# Fitting an antibody to an AsnC/Lrp domain

The target was the transcription regulator AsnC/Lrp ligand binding domain-containing protein from unclassified Candidatus Altiarchaeales.

Target sequence: MAKAYLEIDVIAGKEKEVRDALMEINGVKSANLISGQHDVLAVVKGESYEAISESVLGEIGMVKGIKKTTTNFVFD

Starting antibody Fv, with VH and VL each numbered sequentially: VH: EVQLVESGGGLVQPGGSLRLSCAASGFTFSTGWMHWVRQAPGKGLEWVASILTVIDSTSYADSVKGRFTISADTSKNTAYLQMNSLRAEDTAVYYCARIVKYYDDNDQSQPQIDYWGQGTLVTVSS VL: DIQMTQSPSSLSASVGDRVTITCRASQSIYNYLAWYQQKPGKAPKLLIYSASSLQSGVPSRFSGSRSGTDFTLTISSLQPEDFATYYCQQNKLPGGRRTFGQGTKVEIK

The predicted pose of the binder on its target:
């Protein structure tokens, strides 16, 4: 199984809505509001890095309110 | 206990309109997917429409796009399917369904349709 | 869109038989596939999710497997209560879009 951490920047005022929408997406294990540079940290999993890139990130890209996502694939 | 109850089915003429309701209980309506799935008599299942209520995101099957509108009223814990410009091929039992998140053996979240209502019959004929 | 092609469309089998139903996706759907059972006059019931994971309360005689874009539902020893129509369903597409196979009617001899 492959895993990634997503650091997500959100349009001001949309943080909880985006977090809640992410939790309903296939492959999103968790999504939490965080302090610091980014608004939301999501943990995503899929059967392969290709599955994550094509399916999971594809659905996340359809979530209104996201300004930017930064994907950090986990290799260990 | 999750419970879904459809209502609003009936007989309608071609070109007419009908509004279906799906009353939900036993879960937080504001955060989840709701679906409408139909089944023509003696035929298979066909997905019709979905709404992700937390962001009011909607999707439709090509066969109903432009004619049907899915919506939700979280204060009434109810989803709706507004059906306009009805055609004979829209005749079916209409089910509402709620996605439940499932994790596989590798801790992967995969929302699946798991809770279904009893269905409501819509008949479109002259 | 993703087409799901089931085979056979129907089959007859005896109690105790091993039954196999297949479903082919028109493109890769990874493991984003479910199997449903529907009895006459009833809403569908989820059997298998994630291609091979057994839903809670479903008898262990049901199993699912995958080879590429080909998916298989197996009933290891058919029981009288297994008379039903079975559907595969993909959930790979975004926006909550779903596609069902055409269904396989299983009849008890």
């Amino acid at each position: 199984m492959a895993k990634a951490y997503l650091e997500i920047d959100v349009i001001a005022g949309k943080e909880k809505e985006v977090r809640d929408a992410l939790m309903e997406i296939n492959g999103v294990k968790s999504a939490n509001l965080i302090s610091g540079q980014h608004d939301v940290l999501a943990v995503v999993k899929g059967e392969s890095y290709e599955a994550i890139s094509e399916s999971v990130l594809g659905e996340i890209g359809m979530v209104k309110g996201i300004k930017k996502t930064t994907t950090n694939f986990v290799f260990d | 206990e999750v419970q879904l109850v459809e209502s609003g089915g009936g007989l309608v003429q071609p070109g007419g309109s009908l509004r279906l309701s799906c009353a939900a209980s036993g879960f937080t309506f504001s955060t989840g997917w709701m679906h409408w799935v139909r089944q023509a008599p003696g035929k298979g299942l066909e997905w019709v429409a979905s709404i992700l209520t937390v962001i009011d995101s909607t999707s439709y099957a090509d066969s109903v796009k432009g004619r049907f509108t899915i919506s939700a009223d979280t204060s009434k814990n109810t989803a709706y399917l507004q059906m306009n410009s009805l055609r004979a091929e829209d005749t079916a039992v209409y089910y509402c369904a709620r996605i439940v998140k499932y994790y596989d053996d590798n801790d992967q979240s995969q929302p699946q349709i798991d809770y279904w209502g009893q269905g409501t019959l819509v008949t479109v004929s002259s | 869109d993703i087409q799901m092609t089931q085979s056979p469309s129907s089959l007859s089998a005896s109690v105790g038989d091993r039954v196999t139903i297949t479903c082919r996706a028109s493109q890769s759907i990874y493991n984003y596939l479910a199997w449903y059972q529907q009895k006459p006059g009833k809403a569908p019931k989820l059997l298998i999710y994630s291609a091979s994971s057994l839903q809670s309360g479903v008898p262990s005689r049901f199993s699912g497997s995958r080879s590429g874009t080909d998916f298989t539902l197996t009933i290891s020893s058919l029981q009288p209560e297994d008379f039903a129509t079975y559907y595969c369903q993909q959930n790979k597409l975004p926006g909550g879009r779903r596609t069902f196979g055409q269904g396989t009617k299983v009849e008890i001899k």

Nothing here was measured: every structure and outcome came from a computed prediction.

## VH CDR3 and the target's strands

We begin with two substitutions in VH, D to G at position 107 and Q to N at position 108. VH D107 had formed salt bridges with the target's K29 and K45, while VH Q108 had no steady partner. This candidate scored far below its parent, the starting design. It could not be placed reliably on the target, perhaps because those lysines had lost their counter-charge.

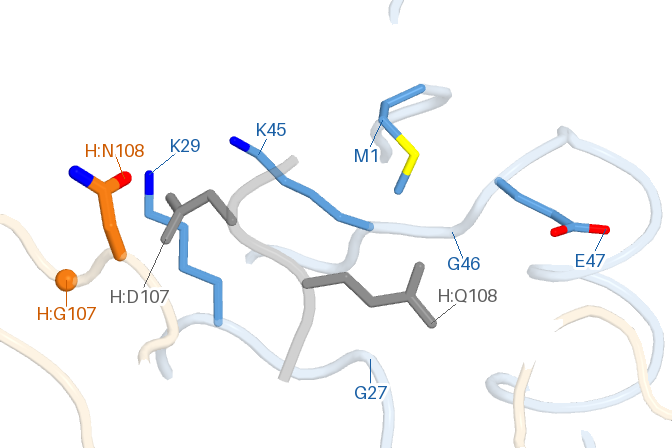
VH D to G at 107 and Q to N at 108, laid onto the parent's pose near target K29 and K45, with old side chains gray, new ones orange and target residues blue. Only one of the repeated predictions is pictured each time, with dashes for its possible hydrogen bonds; the discussion ignores those that don't recur across predictions.

The next candidate combined Y to L at VH position 103 with Y to D at VL position 32. These tyrosines had rested against target K29 and S55, respectively. It too scored far below the parent, and its position was uncertain. Losing either ring could have been responsible.

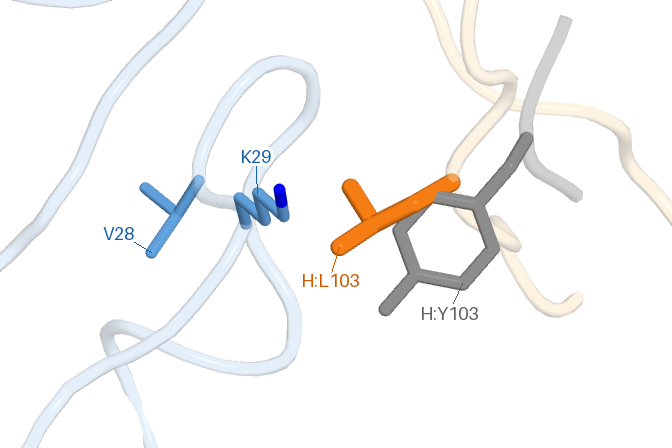
VH Y to L at 103, laid onto the parent's pose beside target V28 and K29.

Then came Q to V at position 108 and D to L at position 114, both in VH, where neither old residue had touched the target consistently. The pair scored above the parent and was carried forward. VH V108 now lay against target M1, G27 and K45, while VH L114 made no lasting contact. Valine plausibly suited the nonpolar parts of methionine and lysine, though its effect was not isolated.

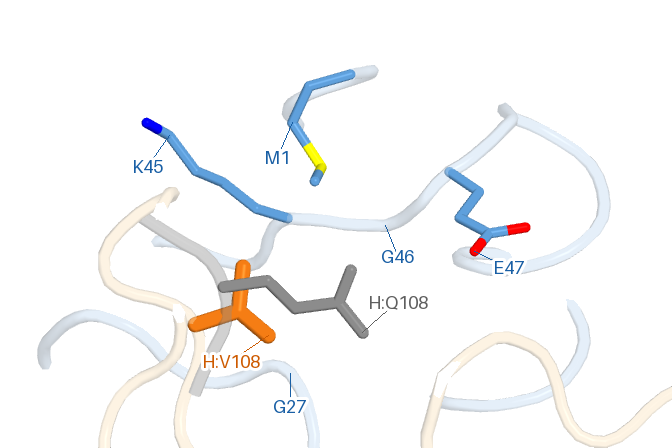
VH Q to V at 108, with target M1, G27 and K45.

## Around target E24 and N26

Consider G to R at VH position 32, where the glycine had only grazed target E24. The candidate scored below the parent. Arginine did form a salt bridge with E24, but VH L52 lost target A21, and VH I55 lost target E17. Making room for a long side chain may have drawn the neighbouring loop off the helix, costing more than the charge pair returned.

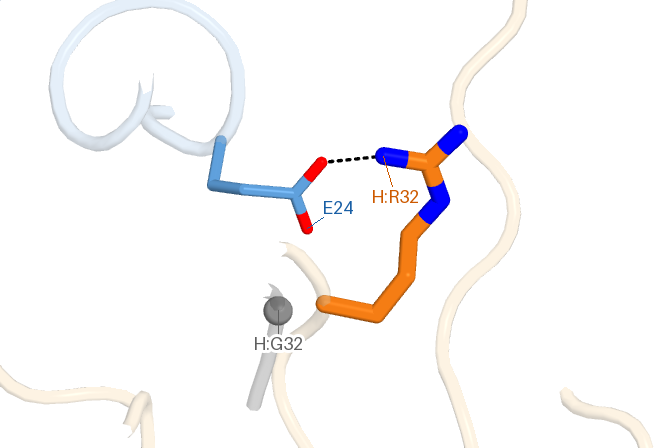
VH G to R at 32, beside target E24.

Over in VL, N to H at position 31 accompanied Y to Q at position 32. The asparagine had brushed target E47, and in this parent the tyrosine leaned on target N26. Together they scored far below the parent. No dependable arrangement emerged, so the missing ring was only a suspect.

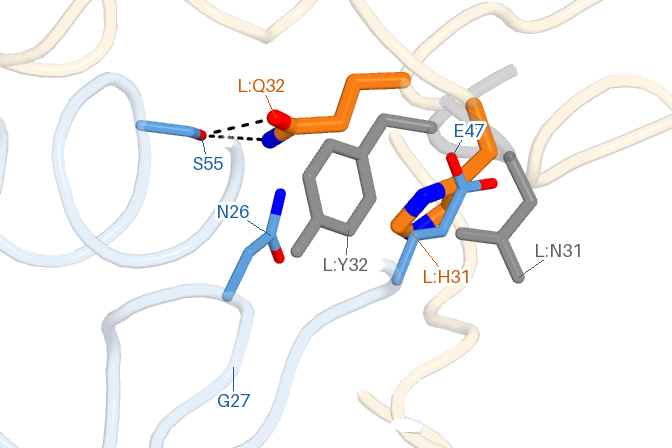
VL N to H at 31 and Y to Q at 32, near target N26, E47 and S55.

The following substitution was P to L at VH position 111, whose proline had sat against target N26. It scored above the parent and took its place. Leucine covered target E24 and I25 and made a backbone hydrogen bond to N26. Nearby, VH V108 gained target G46, while VH K101 lost its packing against target M23. Proline has no backbone amide hydrogen to donate, so replacing it probably enabled the new bond as well as extending the side chain's reach.

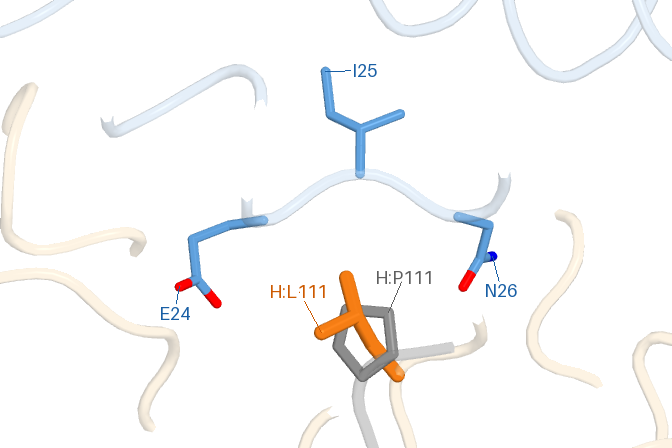
VH P to L at 111, with target E24, I25 and N26.

Three VL substitutions came together: Y to F at position 32, N to Q at position 91 and G to R at position 96. The tyrosine had touched target N26, the asparagine had hydrogen-bonded to it through both backbone and side chain, and the glycine had skimmed target E59. The result scored far below the parent. VL F32 touched target N26 and S55, but VL Q91 kept only the backbone bond. VL R96 paired with target E59 and reached M62, while VL P94 lost both. Arginine may simply have displaced a useful contact, and glutamine may have been too long for the original bond.

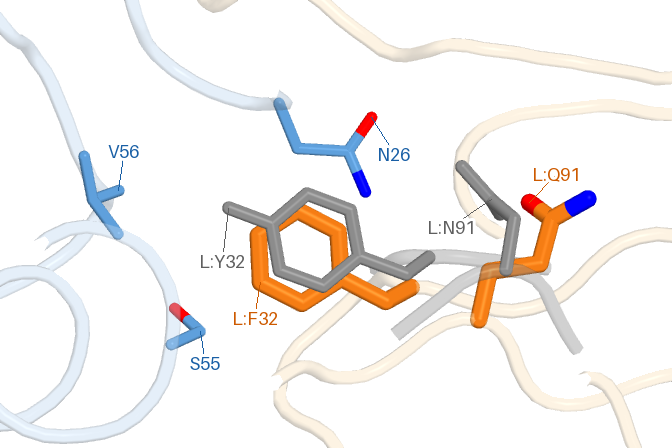
VL Y to F at 32 and N to Q at 91, near target N26, S55 and V56.

Another candidate carried L to T at VH position 111 and Y to T at VL position 32, replacing the leucine on target E24 to N26 and the tyrosine on N26. It scored far below the parent. VH T111 added a hydrogen bond to target N26 but let go of I25, and VL T32 held nothing steadily. VH W33, L52 and V54 also lost contacts on the target's helix. The threonines were probably too short to fill this space.

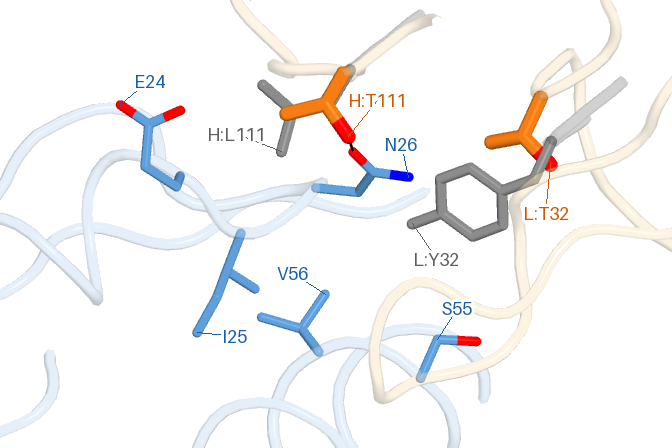
VH L to T at 111 and VL Y to T at 32, with target E24, I25, N26 and S55.

Now take S to V at VH position 109, L to E at VH position 111 and P to R at VL position 94. The serine had bonded to the backbone of target G27 and V28, the leucine had covered target E24 and I25, and the proline had met target E59 and M62. This combination scored far below the parent, leaving no trustworthy placement. A lost hydroxyl and a negative charge beside target E24 were both plausible causes.

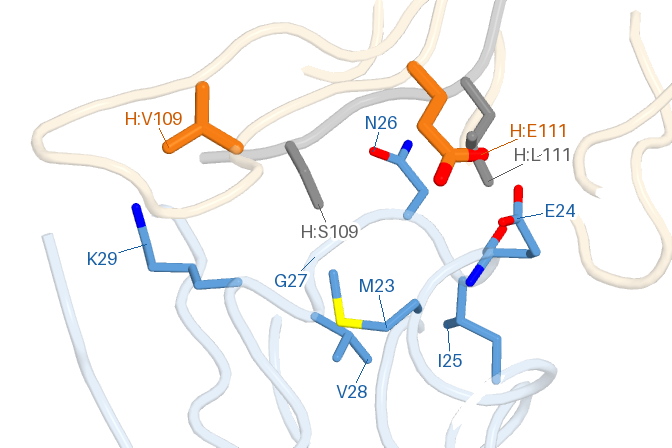
VH S to V at 109 and L to E at 111, along target M23 to K29.

## The acidic helices and neighbouring loops

In VH, T to D at position 31 was paired with N to D at position 106. The threonine had lightly touched target D20 and E24, and the asparagine had rested on target M1. The pair scored far below the parent. VH D31 still grazed target E24, while VH D106 kept M1 and added a backbone hydrogen bond to target K45. These contacts did not explain the drop, although repulsion from the acidic helix was possible.

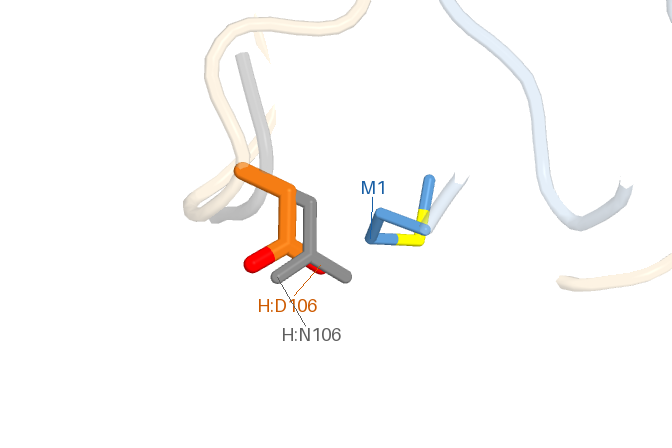
VH N to D at 106, beside target M1.

Next were G to Y at VH position 32, Y to N at VL position 32 and N to L at VL position 91. The glycine had just reached target E24, and both VL residues had engaged target N26. The candidate scored far below the parent and found no convincing fit. Crowding in VH or a loosened hold on target N26 would each have been consistent with earlier results.

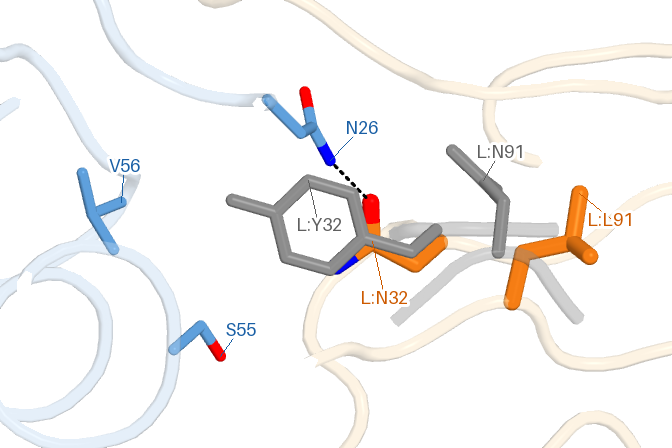
VL Y to N at 32 and N to L at 91, near target N26, S55 and V56.

What about V to I at VH position 54, L to W at VH position 111 and Y to F at VL position 30? On the target, the valine had touched E17, D20 and A21, the leucine E24 to N26, and the tyrosine E47 and A51, with a hydrogen bond to E54. This set scored far below the parent. VH I54 kept the same partners and VH W111 added a bond to target E24's backbone, but VL F30, lacking a hydroxyl, lost the bond to target E54. VH L52, K101 and D107 each lost a contact too. Either the missing hydroxyl or tryptophan's bulk may have mattered.

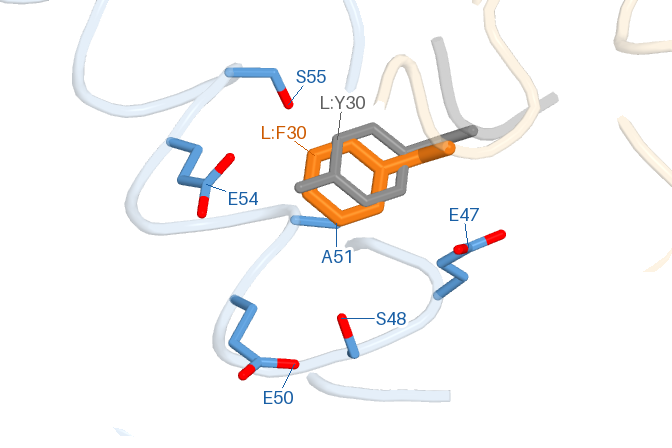
VL Y to F at 30, with target E47, E50, A51 and E54.

G to N at VH position 32 then joined Y to S at VL position 30, replacing the glycine near target E24 and the tyrosine bonded to target E54. Again the candidate scored far below the parent. VH N32 hydrogen-bonded to target E24 and VL S30 to target E47, but the ring's packing and its E54 bond were gone, and VH V108 left target G46. Exposed hydrogen bonds compete with water and may have been poor compensation.

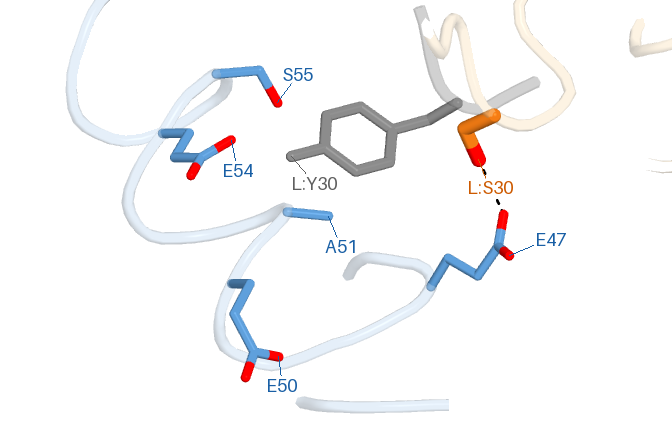
VL Y to S at 30, with target E47, A51 and E54.

## The CDR3 loops of VH and VL

One candidate combined L to F at VH position 111 with N to K at VL position 31. The leucine had lain across target E24 and I25, and the asparagine had brushed target E47. It scored below the parent. VH F111 retained leucine's contacts and added packing against target N26, while VL K31 found no steady partner and VH V108 lost target G46. The ring may have nudged the loop, though the lysine could equally have contributed.

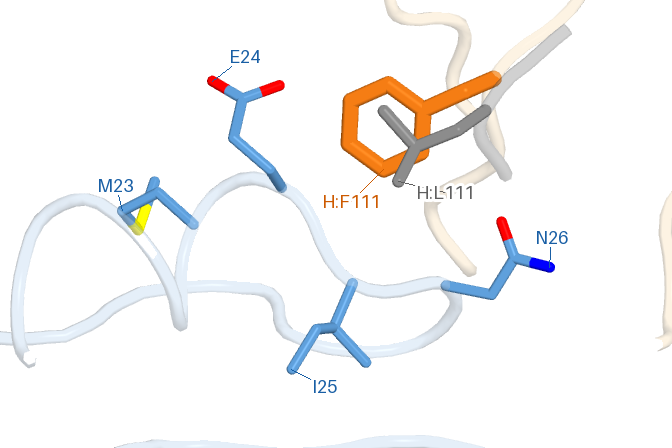
VH L to F at 111, beside target M23 to N26.

We turn to Q to N at VH position 112 and L to G at VL position 93, neither of which had held a steady target contact. Scoring above the parent, this candidate became the new one. VH N112 remained unengaged, and VL G93 only skimmed target E59. VL Y30 gained target S55, while VL P94 lost target E59. The contacts offered little explanation; smaller residues perhaps let the loops settle differently.

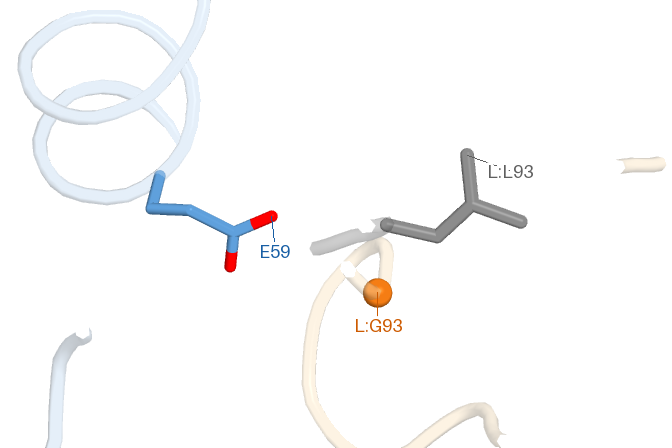
VL L to G at 93, near target E59.

Within VH, T to I at position 53 came with Y to L at position 102 and S to Q at position 109. Only the serine had consistently engaged the target, at the backbone of G27 and V28. The candidate scored above the parent, and all three substitutions were kept. VH Q109 preserved the backbone pairing with target G27, lay against G27 and V28, and hydrogen-bonded to the backbone of M23, I25 and V28. VH K101 exchanged its bonds to target M23 and V28 for a salt bridge with E24. VH L111 gained packing against target N26, while VH D107 lost its packing against K29. Glutamine's longer reach probably suited this loop, although VH I53 and L102, still without steady contacts, could have helped indirectly.

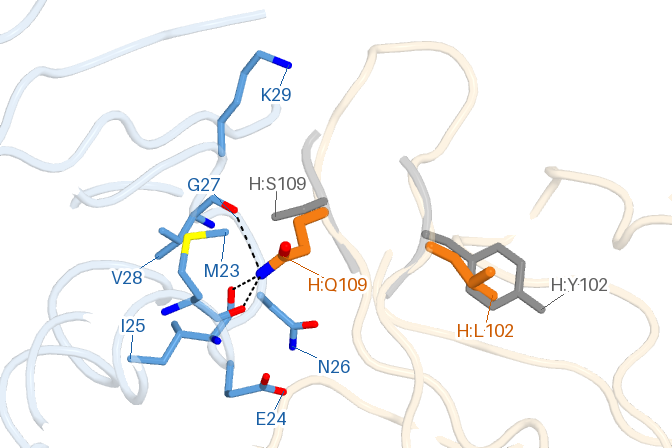
VH S to Q at 109 and Y to L at 102, along target M23 to K29.

## The interface as a whole

That candidate was the best overall and scored far above the start, with a confidently predicted interface. It carried VH I53, L102, V108, Q109, L111, N112 and L114, together with VL G93.

Final sequence: VH: EVQLVESGGGLVQPGGSLRLSCAASGFTFSTGWMHWVRQAPGKGLEWVASILIVIDSTSYADSVKGRFTISADTSKNTAYLQMNSLRAEDTAVYYCARIVKLYDDNDVQQLNILYWGQGTLVTVSS VL: DIQMTQSPSSLSASVGDRVTITCRASQSIYNYLAWYQQKPGKAPKLLIYSASSLQSGVPSRFSGSRSGTDFTLTISSLQPEDFATYYCQQNKGPGGRRTFGQGTKVEIK

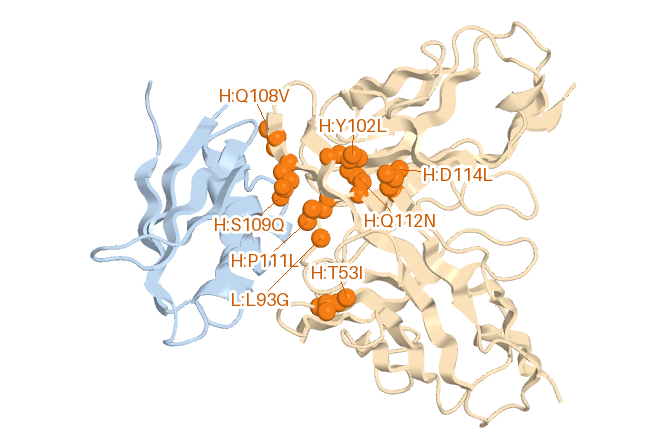
The final complex, with the target pale blue, the binder pale orange and side chains that differ from the start as orange spheres.

So what did this target want? The predictions favored a close fit to its M23 to K29 stretch, using a long hydrogen-bonding side chain at VH 109, leucine at VH 111 and a compact nonpolar residue at VH 108. Only the leucine's benefit was isolated. Candidates with smaller, acidic or aromatic replacements for it scored lower, always alongside other changes.

Around that core, the favored design kept VH W33 and the nonpolar VH L52, V54 and I55 on the target's E17 to E24 helix, and VL P94 on target M62. Charges were matched: VH D107 faced target K29 and K45, while VH K101, VL R66 and VL K92 faced target E24, E47 and E54, respectively. The predictions also favored keeping VL Y30, with its hydroxyl toward target E54, and VL Y32 and N91 at target N26. Every candidate that altered one of those three scored far below its parent, though none did so in isolation.

The choices to avoid, by these predictions, were a bulky residue in place of VH G32 and, less certainly, added acids near target D20 and E24. A new salt bridge or hydrogen bond often failed to improve predicted binding when established packing was lost along with it.